# Fitting a minibinder to a strand edge and its neighboring loop

An exposed strand edge offers backbone hydrogen bonds to almost any partner that can line up with it. The chemical problem is to match the surrounding side chains as well, here a mix of polar, charged and greasy groups on the strand, a nearby helix and a loop.

The target is the gamma subunit of 2-oxoacid:ferredoxin oxidoreductase from a Candidatus Bathyarchaeota archaeon, and its partner is a 65-residue minibinder. All structures here are computational predictions, and all outcomes come from scoring their interfaces, with nothing measured.

Target sequence: MKNRIEVRIAGYGGQGVVLAGQILGKAAVYDGKNALQTQSYGAEARGSAARSEVIISDGKINFPAVRKCDILVAMNHESLNKHLEALKENGILIVDSTYVKEIPETKAKVYKVPATETAQKTFGASLYANMVMLGALAKITNLVSVEALEKAIKESVPPKNVETNITALKKGLQF

Starting binder: EERSVVVRLYRPKGGNYVAIFDPKMDEEEAYRLFKELMESLGVEDEEEIEELFEEFLEELKEMLQ

Modelled complex:
Amino acid sequence: MKNRIEVRIAGYGGQGVVLAGQILGKAAVYDGKNALQTQSYGAEARGSAARSEVIISDGKINFPAVRKCDILVAMNHESLNKHLEALKENGILIVDSTYVKEIPETKAKVYKVPATETAQKTFGASLYANMVMLGALAKITNLVSVEALEKAIKESVPPKNVETNITALKKGLQF
Amino acid sequence: EERSVVVRLYRPKGGNYVAIFDPKMDEEEAYRLFKELMESLGVEDEEEIEELFEEFLEELKEMLQ
Repeated sequence: MKNRIEVRIAGYGGQGVVLAGQILGKAAVYDGKNALQTQSYGAEARGSAARSEVIISDGKINFPAVRKCDILVAMNHESLNKHLEALKENGILIVDSTYVKEIPETKAKVYKVPATETAQKTFGASLYANMVMLGALAKITNLVSVEALEKAIKESVPPKNVETNITALKKGLQF
Repeated sequence: EERSVVVRLYRPKGGNYVAIFDPKMDEEEAYRLFKELMESLGVEDEEEIEELFEEFLEELKEMLQ
């Protein structure tokens, strides 16, 4: 793994991008790495842009913002269009293919994950698409262990929701 | 419709450090908060912190859009 890895997770308010970033950051620390999470989220109406950014490093984190990310997770088409320029040329692009049907030409490695469709099919709700996507991120990048993600989920969501979120995470490991 | 930027530093023993940058802050307030954050990250050289703050301001403006 590079000394410093920068992840941007982008979507709309209500798609759980802030929670996903927080869980990723916690998982990195449980795996013995340094982590910092940044979110841009205000008093947003439905449909407003939201993003979370996670910096993970084996060494010192000496700048608390993401300039160009190594990994972009785009939960919808608008987020892809807004943030693609900020993805490094040979980075990793993970999109929710439920909503993202067309991807501009890019040198990034592209992964299409039907996260919202999977969540709807499995749980009857799109709410867990963020955890499906986080599982896919872990599988694709090996940035954090599944064990660390399970621990972070357990400590980040209400106890009654832990099992469902872990199940959603594990569904994401299949992509 | 004002956005804030929240930075969380995760710590193994809990008690996460949290810095909240409000768009109503003037530059002096933002610098003091940024310096505190950088010191929590182990960056203590004030000249380095000042240089990084200029870069951070550009990123902060983008995040507040």

The binder's first strand pairs with the target strand around Ala35 to Gln39, while its two helices flank the target loop from Lys60 to Arg67. Each trial swaps binder residues in the best design so far, called the reference. Below, target residues are labeled as such, and all others belong to the binder.

## The paired strand and the helices beside it

Trial 1 swaps Glu2 to Val, Val7 to Ile and Tyr10 to Trp. Glu2 grazes target Gly42 and Ala43, Val7 rests on target Leu36 and Thr38, and Tyr10 lies against the target helix from Gln22 to Val29. The design ranks about level, so the reference stays. Ile7 and Trp10 keep the same partners and Val2 only brushes target Tyr41, suggesting little new surface is covered.

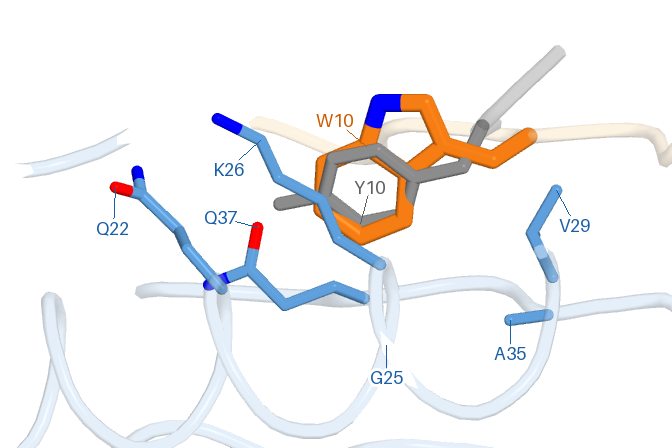
Tyr10 to Trp near target Gln22, Lys26 and Val29, with the old side chain gray, the new one orange and target residues blue. These views use one predicted model apiece and draw its polar contacts as dashes; some don't hold up in repeat predictions, and the text doesn't count them.

Trial 2 changes Leu41 to Met in the first helix, where leucine touches target Leu36 and Ile61. The predicted effect is neutral, and the swap is dropped. Methionine reaches target Asn62 and Pro64 instead, apparently trading one patch for another of similar worth.

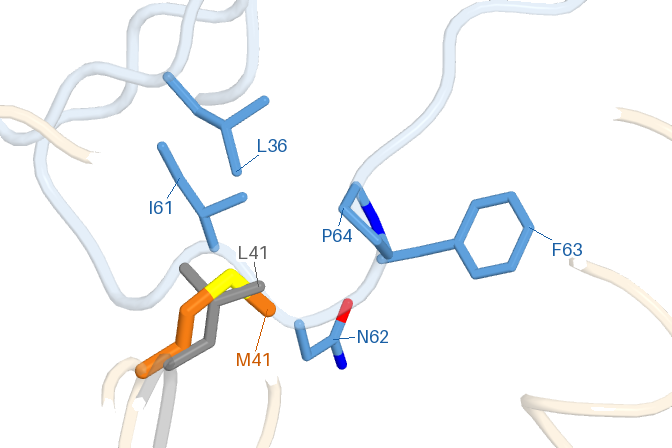
Leu41 to Met beside target Leu36 and Ile61 through Pro64.

Trial 3 combines Val6 to Ala, Leu52 to Met and Phe56 to Leu. Val6 pairs with target Gln39. In the second helix, Leu52 and Phe56 meet target Phe63, and Phe56 also covers target Pro64 and Ala65. The variant ranks far worse, and the prediction cannot place it reliably. Shrinking side chains on both strand and helix may loosen two supports together.

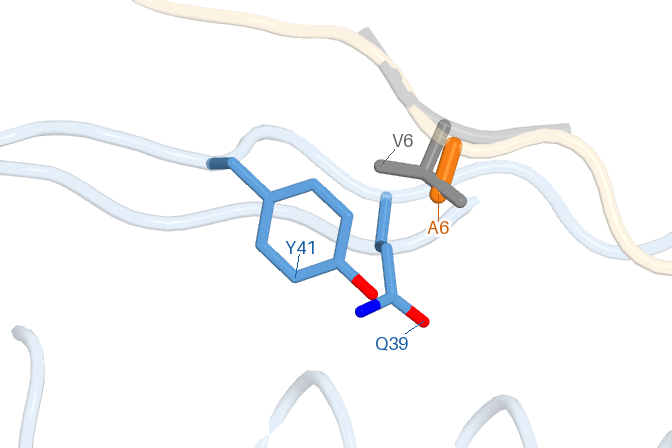
Val6 to Ala near target Gln39 and Tyr41.

## The end of the second helix

Trial 4 swaps Met63 to Trp, where methionine lies against target Thr38 and Arg51. This design comes out far ahead in the prediction and becomes the reference. Tryptophan keeps those partners and adds target Gln39, Ser40 and Glu53. Its broad, rigid ring probably covers this face of the sheet better than a thin chain can, since even polar residues offer carbon atoms to pack against.

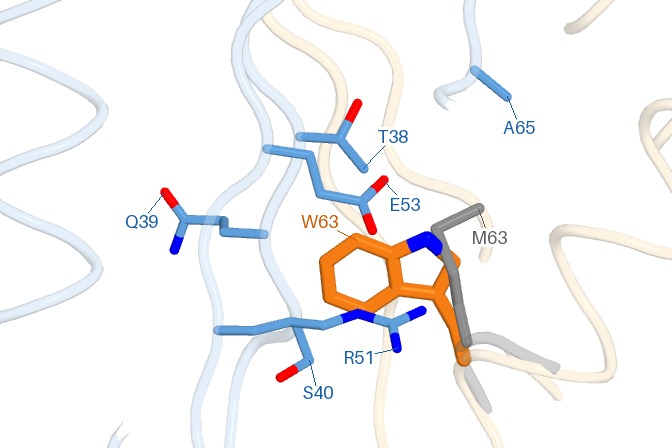
Met63 to Trp among target Thr38, Gln39, Ser40, Arg51 and Glu53.

One helical turn away, trial 5 changes Glu59 to Phe at a contact with target Ala65. It scores far below the reference. Phe59 touches target Thr38 as well as Ala65, but the binder's Glu55 stops packing against target Arg67. The ring may be too bulky here, disturbing how the helix sits on the loop.

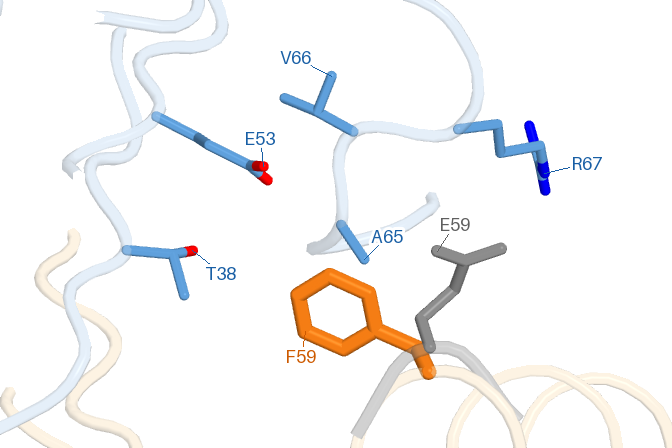
Glu59 to Phe near target Thr38, Ala65 and Arg67.

## The approach to the first strand

Trial 6 swaps Arg3 to His in the opening loop, where arginine currently hydrogen-bonds to target Ser40. The ranking hardly moves, and Arg3 stays. Histidine leans on target Ser40 and Ala43, while Glu55 again loses its packing with target Arg67. That loss alone therefore seems unlikely to explain trial 5.

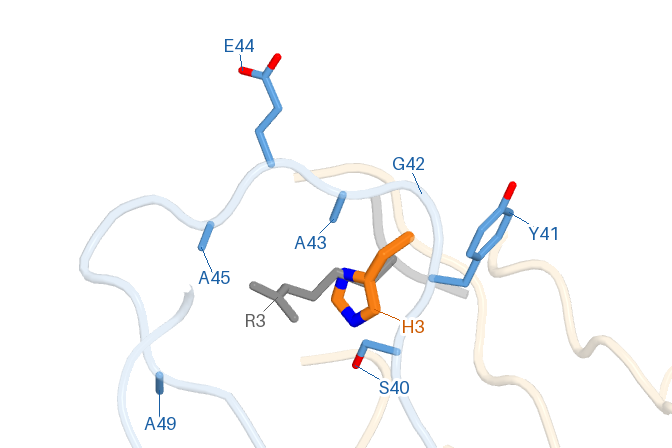
Arg3 to His beside target Ser40, Ala43 and Glu44.

Trial 7 makes four swaps: Arg3 to Val, Ser4 to Lys, Val7 to Glu and Glu62 to Leu. Arg3 bonds to target Ser40, Ser4 pairs with target Tyr41, Val7 sits on target Leu36 and Thr38, and Glu62 has no stable partner. The predicted effect is strongly negative, with no dependable binding geometry. Placing the charge of Glu7 against a leucine is a plausible cause, though no swap is isolated.

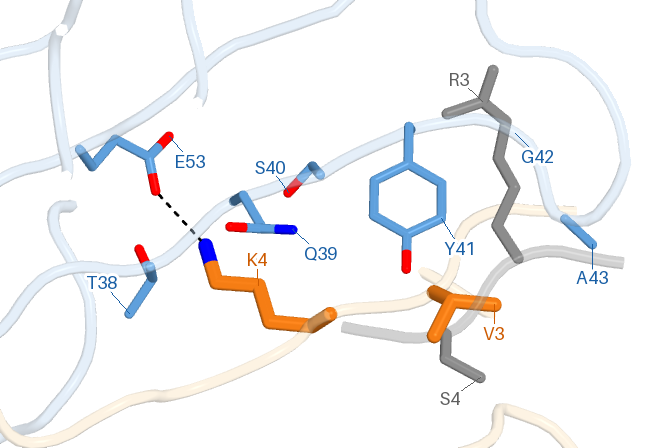
Arg3 to Val and Ser4 to Lys along target Thr38 through Ala43.

## Contacts with the target's loop and helix

Trial 8 pairs Leu41 to Val with Leu52 to Ile. Leu41 now touches target Leu36, Ile61 and Pro64, and Leu52 meets target Phe63. The pair ranks far worse. Val41 only skims target Lys60 and Ile61, and although Ile52 keeps its partner, Phe56 loses target Phe63 and Ala65. Valine may be too short, and both new residues branch next to the backbone, which helices tend to disfavor.

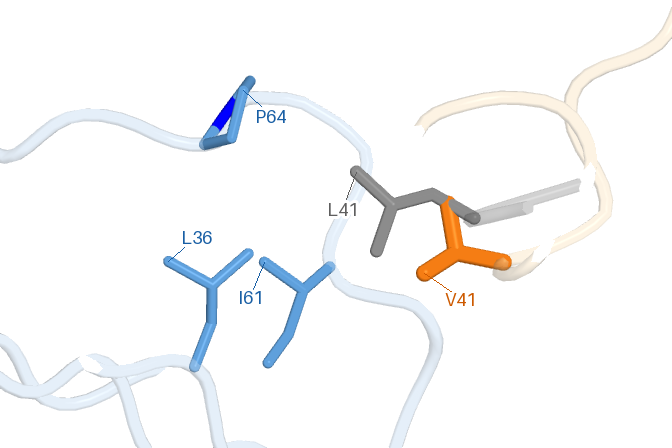
Leu41 to Val near target Leu36, Ile61 and Pro64.

Trial 9 combines Tyr10 to Arg with Leu52 to Ile. Tyr10 covers target Gly25, Lys26 and Val29 and hydrogen-bonds to the backbone of target Gln22, while Leu52 rests on target Phe63. The variant falls far behind in the prediction, and its placement is uncertain. Arginine may fit poorly where a ring lay beside a target lysine, but Ile52 also appears in the previous loss and could share the blame.

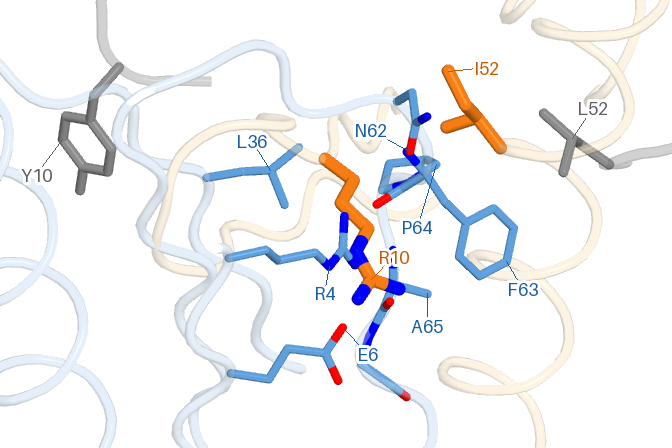
Tyr10 to Arg and Leu52 to Ile, laid onto the earlier design's pose, with target Leu36, Phe63 and Pro64.

Trial 10 swaps Val6 to Ile, Tyr10 to Trp and Leu52 to Asp. The old residues touch target Gln39, the target helix and target Phe63, respectively. The design scores above the reference, and all three swaps carry forward.

Ile6 keeps the backbone bond to target Gln39 while its side chain meets target Tyr41. Trp10 stays on the helix, and Asp52 still touches target Phe63. Pro12 gains target Gly32 through Asn34, though some contacts lapse, including the bond from Gly42 to target Lys60. Since Trp10 is also part of neutral trial 1, Ile6 or Asp52 may matter more, but the credit cannot be assigned.

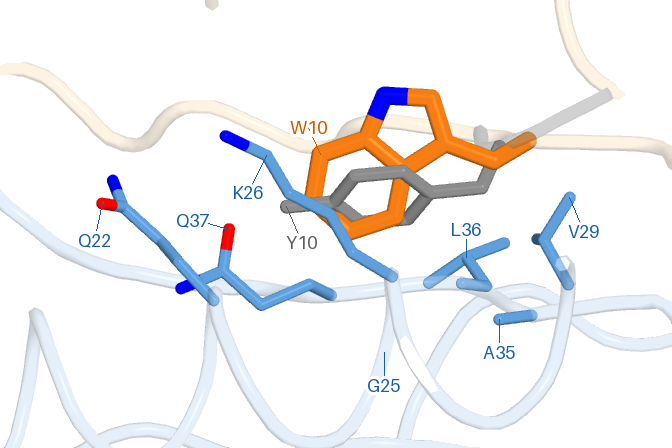
Tyr10 to Trp beside target Gln22, Gly25, Lys26 and Gln37.

Trial 11 changes Arg8 to Ser and Leu41 to Met. Arg8 hydrogen-bonds to target Gln37 and Gln39, and Leu41 contacts target Ile61 and Pro64. The predicted effect is positive, making this the reference. Ser8 retains only the backbone pairing with target Gln37, while Met41 stretches along target Ile61 through Pro64. Gly42 regains target Lys60, and Leu9 reaches target Leu36. Methionine's flexibility may suit the loop, but it is neutral in trial 2, so the gain probably depends on Ser8 or the intervening swaps.

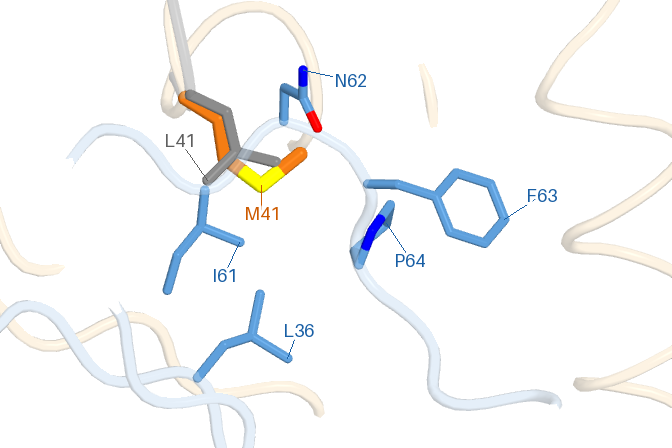
Leu41 to Met with target Leu36, Ile61, Asn62, Phe63 and Pro64.

Trial 12 brings Leu37 to Lys, Glu55 to Asp and Phe56 to Ile. Leu37 touches target Pro64, Glu55 forms a salt bridge with target Arg67, and Phe56 covers target Phe63 through Ala65. The variant ranks far worse and finds no trustworthy docking position. A new charge beside proline, a shorter acid and a missing ring could each upset the fit around this loop.

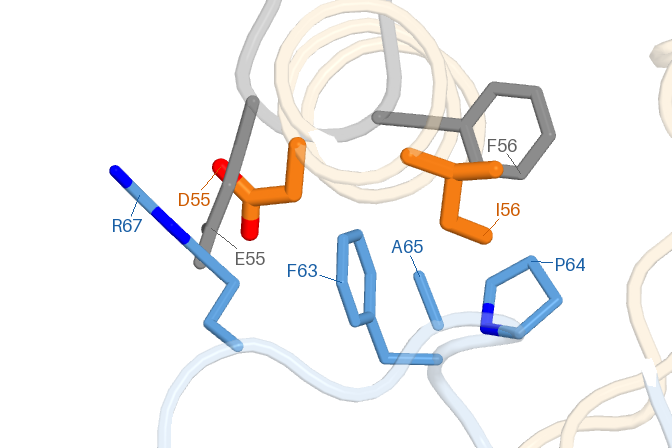
Phe56 to Ile and Glu55 to Asp, laid onto the earlier design's pose, near target Phe63, Pro64, Ala65 and Arg67.

Trial 13 swaps Met38 to Ala, Glu58 to Gln, Glu59 to Asp and Glu62 to Ile. Met38 rests on target Pro64, and Glu59 on target Ala65 and Arg67. Glu58 has no lasting contact, and Glu62 grazes target Arg51. The result scores far below the reference. Ala38 loses the proline and Asp59 scarcely reaches the loop, while the other two remain peripheral. Shortening the side chains at 38 and 59 is the likeliest cost.

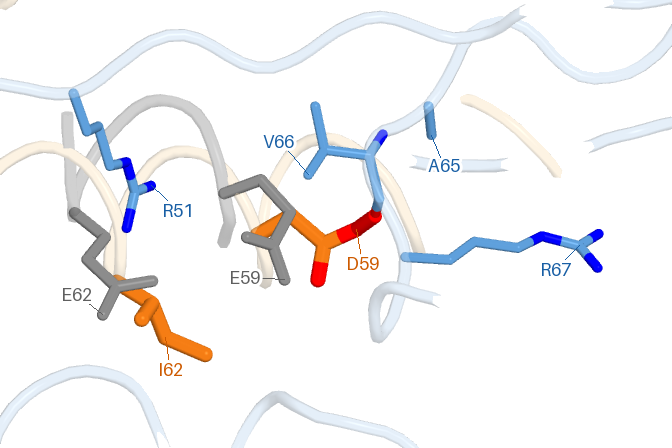
Glu59 to Asp and Glu62 to Ile near target Arg51, Ala65 and Arg67.

Trial 14 combines Val7 to Gln, Leu37 to Ile and Met41 to Phe. Their target partners are Leu36, Pro64 and the stretch from Ile61 to Pro64, respectively. The predicted effect is sharply negative. Gln7 adds hydrogen bonds to target Thr38 and the backbone of target Pro64, and Ile37 holds its contact, but Phe41 keeps only target Ile61. The new bonds may not repay the lost loop coverage and the cost of taking an amide out of water.

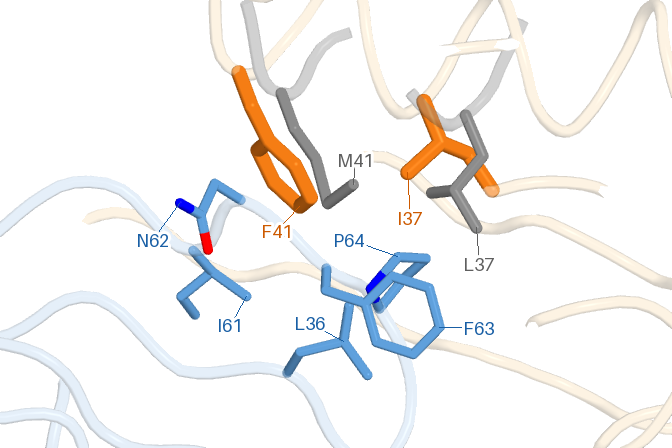
Met41 to Phe and Leu37 to Ile beside target Leu36 and Ile61 through Pro64.

## The strand's flanks and the helix contacts

Trial 15 makes the swaps Val5 to Arg, Arg11 to Lys, Leu37 to Ile and Gly42 to Ser. Val5 brushes target Thr38 through Ser40, Arg11 touches target Asn34, Leu37 meets target Pro64, and the Gly42 backbone bonds to target Lys60. The variant comes out far behind, without a reliable predicted complex, so contacts cannot explain the loss. Possibly the turn after the first helix needs glycine's backbone freedom.

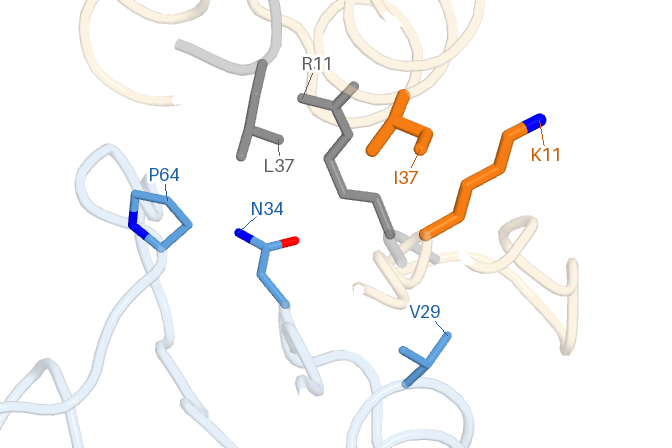
Arg11 to Lys and Leu37 to Ile with target Val29, Asn34 and Pro64.

Trial 16 changes Ile6 to Arg and Leu9 to Phe, strand residues that lean on target Tyr41 and Leu36, respectively. The design scores about even with the reference and is set aside. Both contacts survive, with Arg6 adding packing against target Gln39 and Phe9 reaching target Ile61. These positions seem to tolerate larger side chains, though the extra contacts bring no clear benefit.

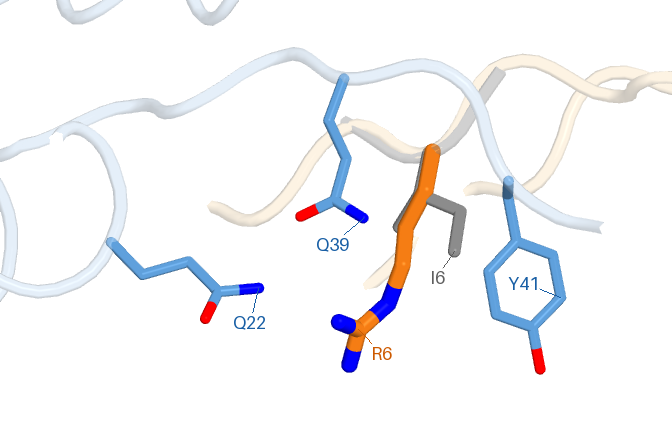
Ile6 to Arg near target Gln22, Gln39 and Tyr41.

Trial 17 swaps Ser4 to Lys, Arg11 to Leu, Leu33 to Val and Glu59 to Ile. Ser4 pairs with target Tyr41, Arg11 touches target Asn34, Leu33 has no regular target partner, and Glu59 meets target Ala65 and Arg67. The design ranks better and takes over as the reference.

The first three positions show unchanged contacts, while Ile59 settles on target Phe63 and Ala65, and Arg3 forms a salt bridge with target Glu44. A medium-sized nonpolar group may suit position 59, where phenylalanine seems too large and aspartate too short and polar. The other swaps could contribute too.

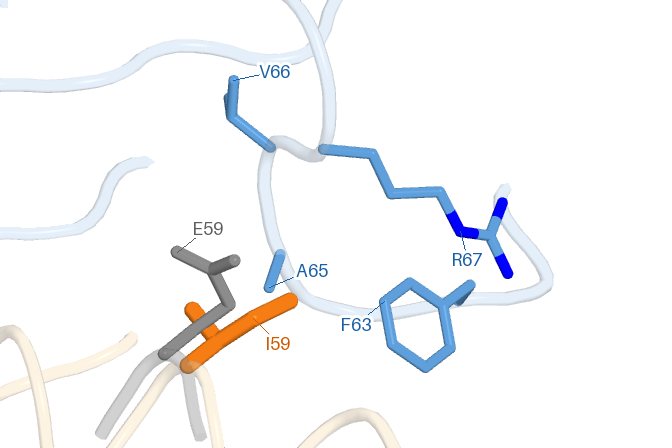
Glu59 to Ile beside target Phe63, Ala65, Val66 and Arg67.

Trial 18 tries Val7 to Ile, Pro12 to Ala and Ile20 to Arg. Val7 touches target Leu36, Pro12 sits on target Val29 and Gly32 through Asn34, and Ile20, on the second strand, lacks a consistent contact. The prediction is essentially unchanged, as is the reference. Ile7 adds target Thr38 and the Ala12 backbone bonds to target Asn34, but Arg3 loses its salt bridge. Small gains and losses may cancel.

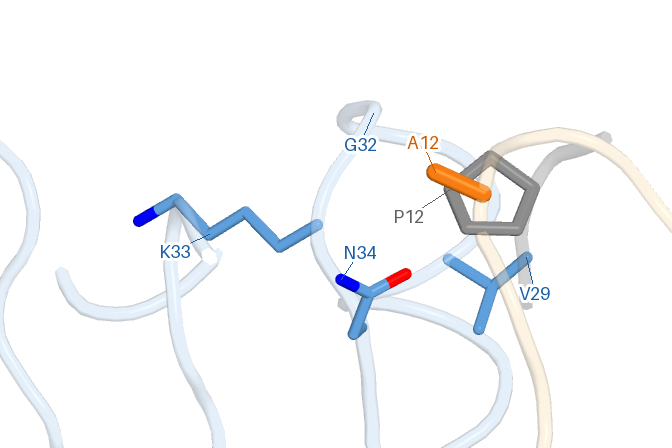
Pro12 to Ala near target Val29, Gly32, Lys33 and Asn34.

Trial 19 combines Ile6 to Val, Asp52 to Asn, Glu55 to Met and Trp63 to Tyr. Ile6 touches target Tyr41, Asp52 meets target Phe63, Glu55 pairs with target Arg67, and Trp63 spans the target sheet. The variant ranks far worse. Val6 and Asn52 keep their partners, but Met55 cannot form the salt bridge. Tyr63 hydrogen-bonds to target Glu53 yet loses target Gln39 and Ser40. The smaller ring and the lost charges are likely contributors.

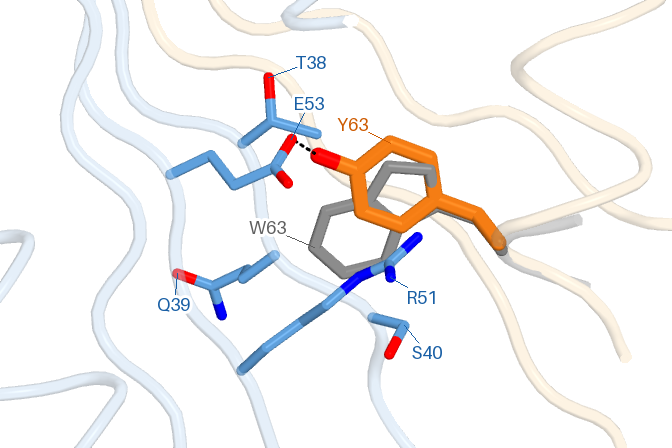
Trp63 to Tyr among target Thr38, Gln39, Ser40, Arg51 and Glu53.

## The whole interface

The best design is the one from trial 17, which ranks far better than the start and has a confidently predicted interface. It carries Ser4 to Lys, Val6 to Ile, Arg8 to Ser, Tyr10 to Trp, Arg11 to Leu, Leu33 to Val, Leu41 to Met, Leu52 to Asp, Glu59 to Ile and Met63 to Trp.

Final binder: EERKVIVSLWLPKGGNYVAIFDPKMDEEEAYRVFKELMESMGVEDEEEIEEDFEEFLEILKEWLQ

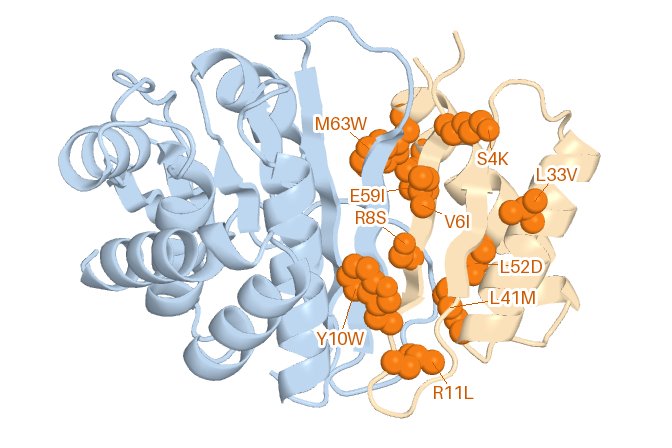
The final complex, with the target pale blue, the binder pale orange and side chains that differ from the start as orange spheres.

The predictions favor a binder whose backbone at positions 4, 6, 8 and 10 pairs with target Tyr41, Gln39, Gln37 and Ala35. Side chains can vary at the first three, while the better designs keep an aromatic ring at 10 and a compact nonpolar group at 7. The clearest preference, shown by a single swap, is for tryptophan at 63, spread across the target sheet.

Around target Phe63 and Pro64, the favored arrangement is a nonpolar cradle of Phe34, Leu37, Met38, Phe56 and Ile59, with methionine or leucine at 41. At its edges, Gly42 bonds to target Lys60 and Glu55 pairs with target Arg67. Phenylalanine at 59 is disfavored by itself. On the less direct evidence of combined swaps, the predictions also argue against polar groups at 7, arginine at 10, valine or phenylalanine at 41, and trimming the side chains at 38, 55 and 56 that reach the target loop.